Nanobody substitutions against Xanthomonas TonB

The starting design is a 120-residue nanobody that sits against the Xanthomonas energy transducer TonB, mainly through CDR2 and CDR3. All structures and binding effects described here are computed predictions, and none has been measured.

Target sequence: MDVLPIEMAEYRKVSQPNYLREARDAGEQGIVIVRVLVDELGYPKGLKVMRSTAGQLLTAEALRAISTWQFKPAMRNGNAVKGALLVPIYFFLDGMPPSLKQWRSMGGSQRPDA

Starting nanobody: QVQLQESGGGLVQAGGSLRLSCAASGSIISEYSMGWYRQAPGKQRELVAHSLQYGRTYYADSVKGRFTISRDNAKNTVYLQMNSLKPEDTAVYYCNADGFVDSDGVGDYWGQGTQVTVSS

Numbering runs sequentially along each chain, without an antibody scheme. Target Lys45 lies at the centre of the site, surrounded by binder Ser33, His50, Leu52 and Asp98. Binder Phe100 covers the target strand segments Arg35 to Leu37 and Gly46 to Lys48, while CDR2 reaches the target's Tyr43 loop and its helical residues Leu63 and Thr68. Each round modifies the template, meaning the best design so far, and is compared with it.

Round 1. Phenylalanine in place of Tyr54, in CDR2, is inferior by the score. The tyrosine rests on target Leu47 and Leu63, and the variant cannot be placed reliably. Only a hydroxyl is removed, which suggests that this group matters, although the contacts do not show why.

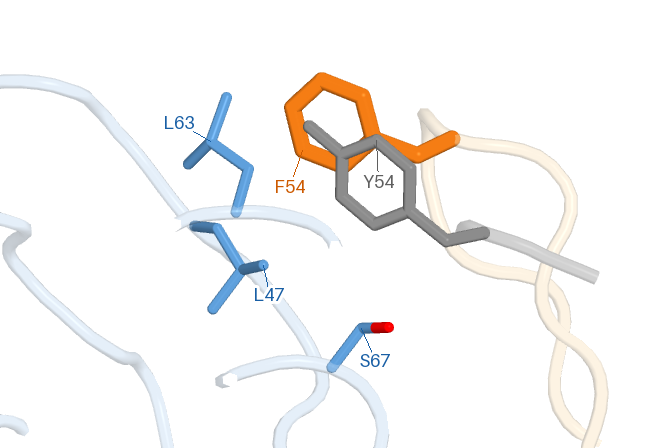
Phenylalanine in place of Tyr54 near target Leu47, Leu63 and Ser67, with the old side chain gray, the new one orange and target residues blue. These views use one predicted model apiece and draw its polar contacts as dashes; the description keeps to bonds found in a majority of the models.

Round 2. Histidine in place of Gly99, in CDR3, is expected to give a weaker binder. The glycine only grazes target Leu37 and Lys45, and the variant's position is uncertain. The loop may need glycine's small size or backbone freedom here.

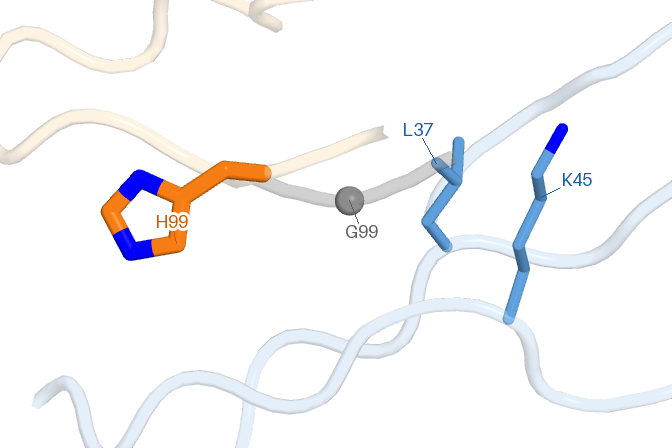
Histidine in place of Gly99, with target Leu37 and Lys45.

Round 3. With serine in place of Phe100 and isoleucine in place of Asp104, both in CDR3, the design is inferior by the score. Phe100 lies across the target strands, whereas Asp104 just brushes target Arg35 and Met50. No dependable complex emerges. Losing the aromatic ring is the likelier cause, but this round does not separate the substitutions.

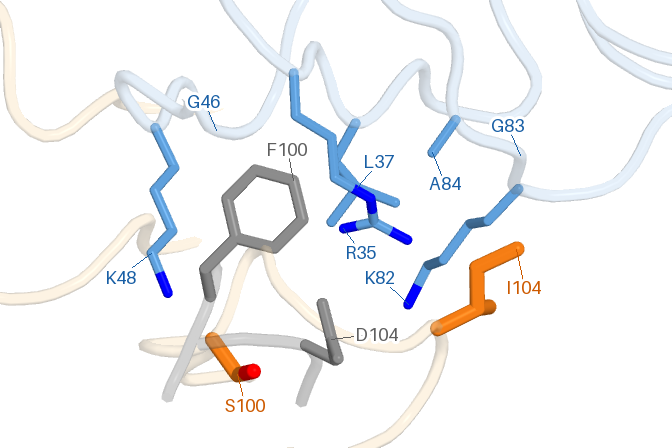
Serine in place of Phe100 and isoleucine in place of Asp104, with target residues including Arg35, Leu37 and Lys48.

Round 4. Threonine in place of Ser33, in CDR1, makes for a weaker predicted binder. The serine sits against target Lys45 and hydrogen-bonds to its backbone. Threonine retains a hydroxyl, but its added methyl may crowd this spot; the modelled complex is too uncertain to tell.

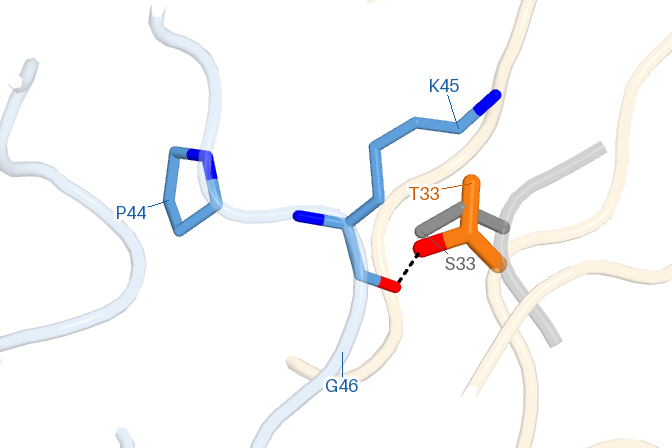
Threonine in place of Ser33, beside target Pro44, Lys45 and Gly46.

Round 5. Methionine in place of Phe100 is inferior by the score. The ring contacts target Arg35, Val36, Leu37, Gly46, Leu47 and Lys48, and the variant has no trustworthy placement. Since methionine is also hydrophobic, this surface seems to favor a broad, flat ring over a flexible chain.

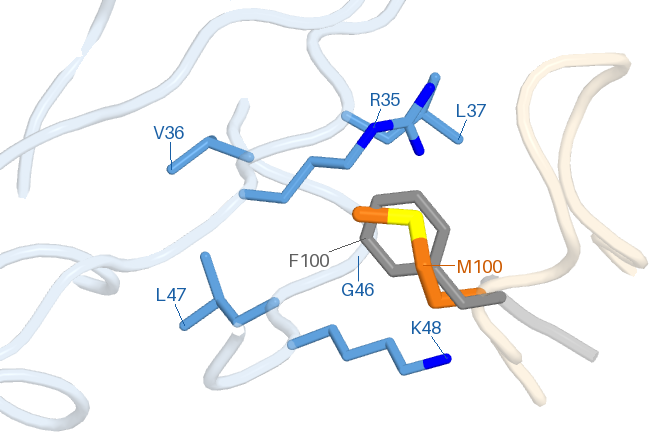
Methionine in place of Phe100, with target Arg35 to Leu37 and Gly46 to Lys48.

Round 6. The design with lysine in place of Asp98, in CDR3, is expected to be a weaker binder. The aspartate forms salt bridges with target Lys45 and Lys82. The new contacts cannot be established, but a positive charge beside those lysines would plausibly be repelled.

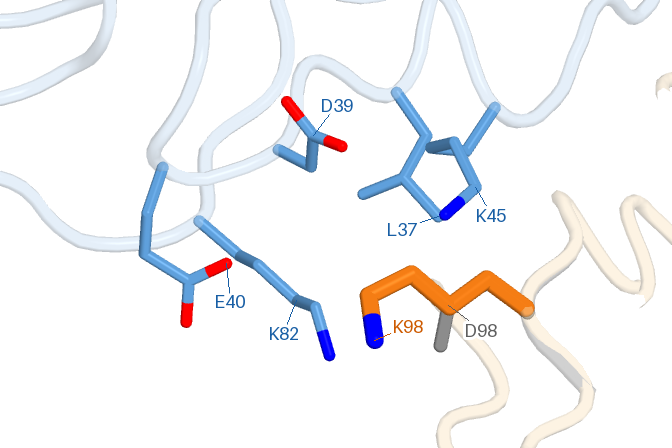
Lysine in place of Asp98, overlaid on the template's pose near target Asp39, Lys45 and Lys82.

Round 7. Arginine in place of Tyr54 is inferior by the score. How this variant sits is unresolved, though a flexible, charged side chain probably suits target Leu47 and Leu63 poorly. Together with round 1, this suggests a preference for tyrosine's combination of ring and hydroxyl. The starting design remains the template.

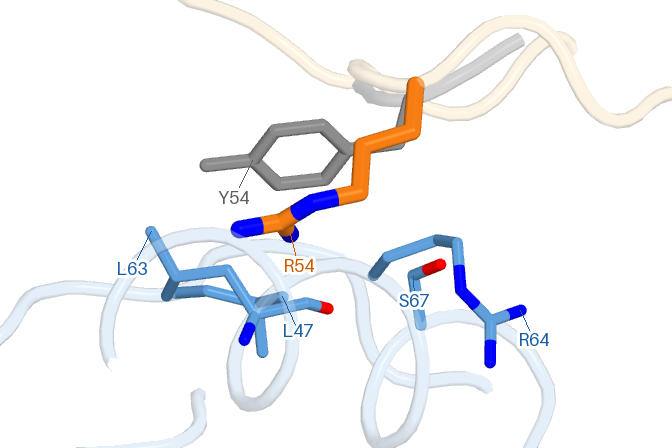
Arginine in place of Tyr54, overlaid on the template's pose near target Leu47, Leu63, Arg64 and Ser67.

Round 8. Glutamine in place of Asp98 is far superior by the score, and this design becomes the template. Glutamine still lies against target Lys45 but gives up the salt bridges to it and to target Lys82, so the contacts alone do not explain the gain. One possibility is that a neutral amide costs less to bury than a charged group, while avoiding the repulsion lysine would bring.

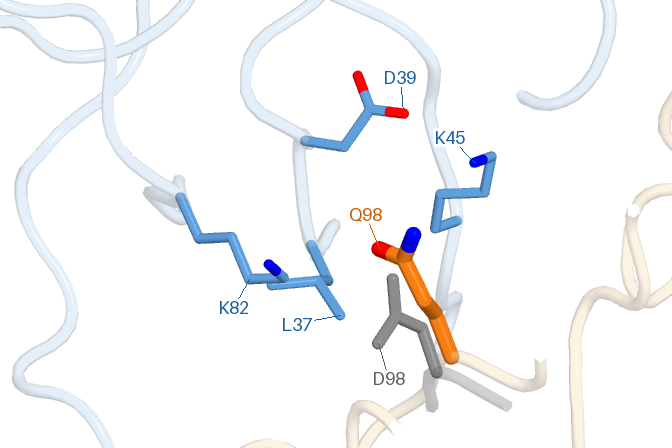
Glutamine in place of Asp98, among target Leu37, Asp39, Lys45 and Lys82.

Round 9. Asparagine in place of Tyr58, in CDR2, is expected to give a stronger binder and is carried forward. Both side chains rest against target Tyr43. That loop contact evidently does not require an aromatic partner, but why the smaller, polar residue is preferred is unclear.

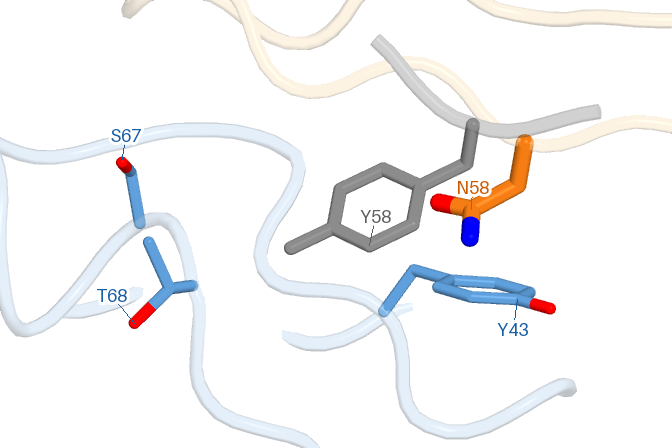
Asparagine in place of Tyr58, with target Tyr43, Ser67 and Thr68.

Round 10. Glutamine in place of Arg56, in CDR2, together with tryptophan in place of Phe100, is superior by the score, and both join the template. Going into this round, Arg56 touches target Tyr43 and Thr68 and hydrogen-bonds to target Gln70 and the Trp69 backbone. Gln56 instead lies against target Ser67 and Thr68. Trp100 keeps the phenylalanine's contacts, extends to target Ala84 and gains hydrogen bonds to the backbone of target Arg35 and Gly46. The larger ring system plausibly suits these strands, but neither substitution is tested alone, so the gain belongs to the pair.

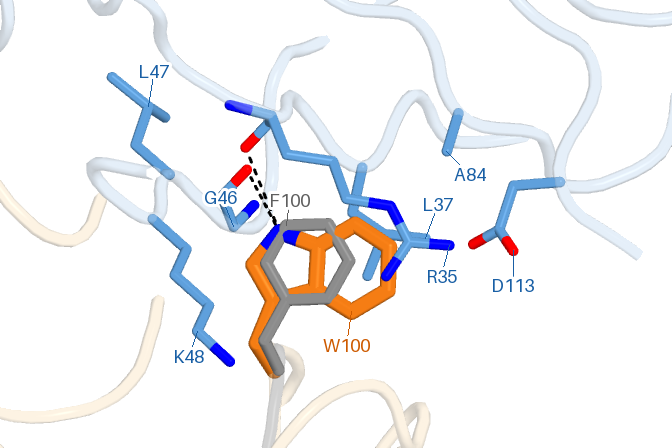
Tryptophan in place of Phe100, with target residues including Arg35, Leu37, Gly46 and Ala84.

Round 11. Glycine in place of Ser103, in CDR3, is about level with the template by the score and is not kept. The serine scarcely reaches target Arg35 and Lys48, while the glycine's backbone hydrogen-bonds to that lysine. Such a bond at the interface edge may be worth little in competition with water.

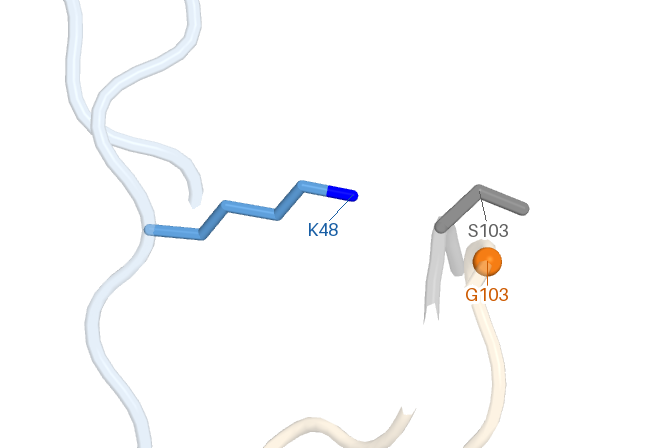
Glycine in place of Ser103, next to target Lys48.

Round 12. With histidine in place of Leu52, in CDR2, the design is expected to be a far weaker binder. The leucine fits against target Pro44 and Lys45. Histidine hydrogen-bonds to the proline's backbone and touches target Pro44, Leu47 and Ser67, but leaves Lys45. Elsewhere, binder His50 parts from target Tyr43, binder Gln53 loses its hydrogen bond to the target Leu47 backbone, and binder Asp108 no longer packs against target Lys82. The ring appears to disturb the wider fit.

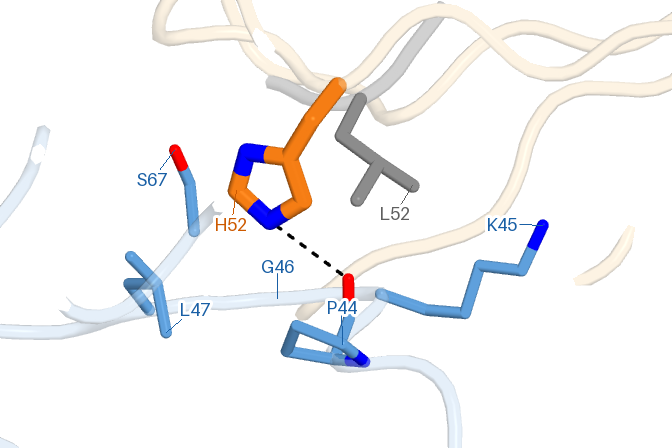
Histidine in place of Leu52, with target Pro44 to Leu47 and Ser67.

Round 13. Leucine in place of Asp104 leaves predicted binding essentially unchanged, and the template stands. The aspartate has only glancing contact with target Arg35 and Lys48, whereas leucine leans on the arginine. Extra hydrophobic contact at this margin seems to add little.

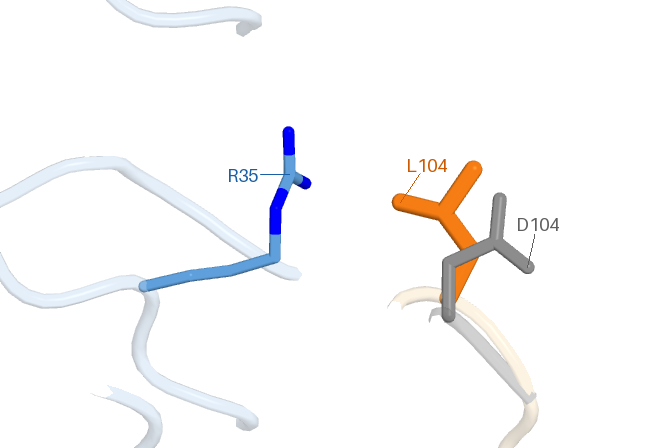
Leucine in place of Asp104, beside target Arg35.

Round 14. Lysine in place of His50, in CDR2, is far inferior by the score. The histidine nestles against target Tyr43 and Lys45 and hydrogen-bonds to the latter. The variant finds no convincing position, perhaps because it trades a compact, hydrogen-bonding ring for a positive charge beside the target's central lysine.

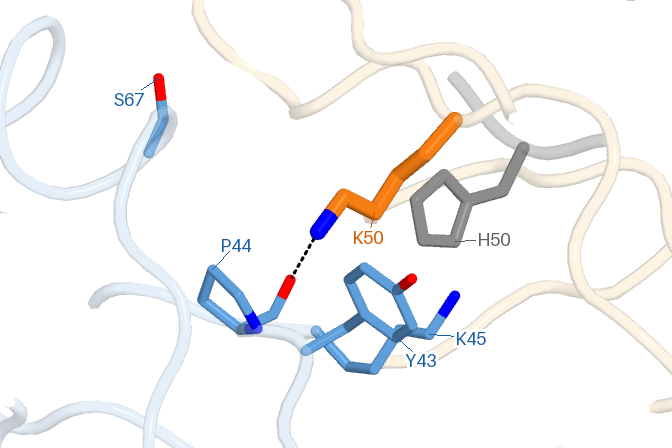
Lysine in place of His50, with target Tyr43, Pro44, Lys45 and Ser67.

Round 15. Glycine in place of Asp104 is roughly equivalent by the score and is not adopted. The aspartate's faint contacts give way to a hydrogen bond from the glycine backbone to target Arg35. As leucine is also tolerated, this side chain probably contributes little.

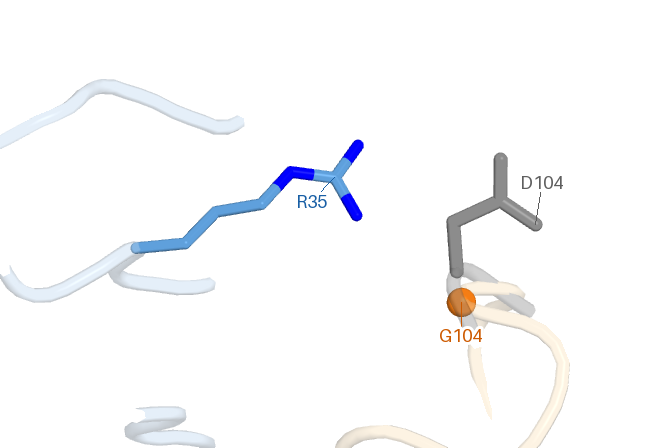
Glycine in place of Asp104, beside target Arg35.

Round 16. Phenylalanine in place of Leu52 is expected to yield a much weaker binder. The variant cannot be positioned with confidence, so what replaces leucine's fit on target Pro44 and Lys45 is unknown. Both a polar and a nonpolar ring fare badly here, which points to shape more than polarity.

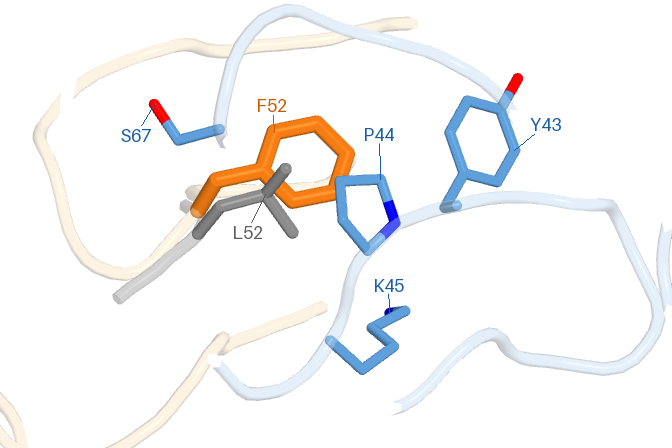
Phenylalanine in place of Leu52, with target Tyr43, Pro44, Lys45 and Ser67.

Round 17. Aspartate in place of Ser103 is about even by the score, so the template keeps serine. Where serine hardly engages the target, aspartate forms a salt bridge with target Lys48 and hydrogen-bonds through its backbone to target Arg35. As with glycine, added polar contact at this edge appears to bring no net benefit.

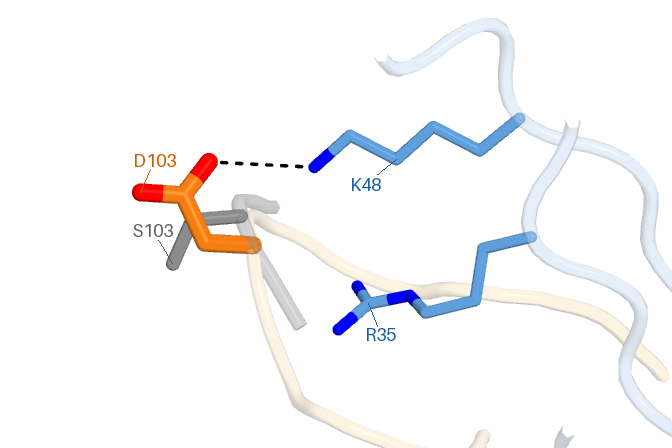
Aspartate in place of Ser103, with target Arg35 and Lys48.

The best design overall is the template from round 10, carrying Gln56, Asn58, Gln98 and Trp100. It is far superior to the starting design by the score, and its interface is predicted with confidence.

Final nanobody: QVQLQESGGGLVQAGGSLRLSCAASGSIISEYSMGWYRQAPGKQRELVAHSLQYGQTNYADSVKGRFTISRDNAKNTVYLQMNSLKPEDTAVYYCNAQGWVDSDGVGDYWGQGTQVTVSS

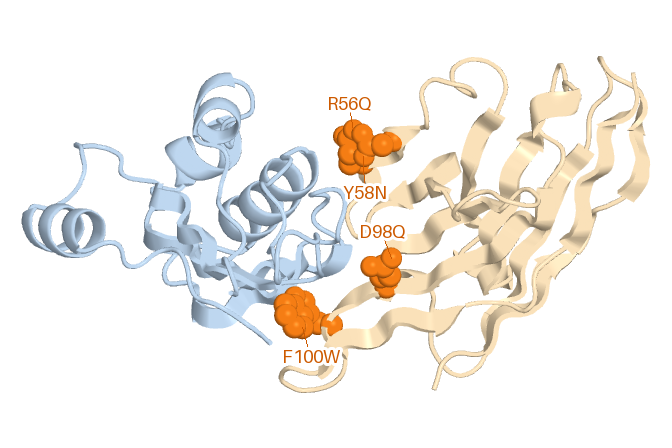
The whole final complex, with the target pale blue, the binder pale orange and side chains that differ from the start as orange spheres.

The predictions favor a close-fitting, uncharged surround for target Lys45. On the binder, that means a small hydroxyl at Ser33, a hydrogen-bonding ring at His50, a branched aliphatic chain at Leu52 and a neutral amide at Gln98, with framework Tyr37 adding a hydrogen bond. The target strands favor a broad aromatic at binder position 100, next to Gly99, and target Leu47 and Leu63 favor binder Tyr54. An amide suits binder position 58, while Gln56 and Trp100 are supported only as a pair.

The predictions disfavor lysine at binder positions 50 and 98, rings at 52, added bulk at 33 and 99, and loss of the ring at 100. Binder positions 103 and 104 tolerate varied side chains without gain. Against this target, modelled fit around the central lysine and across the strands appears to count for more than extra bonds at the edge.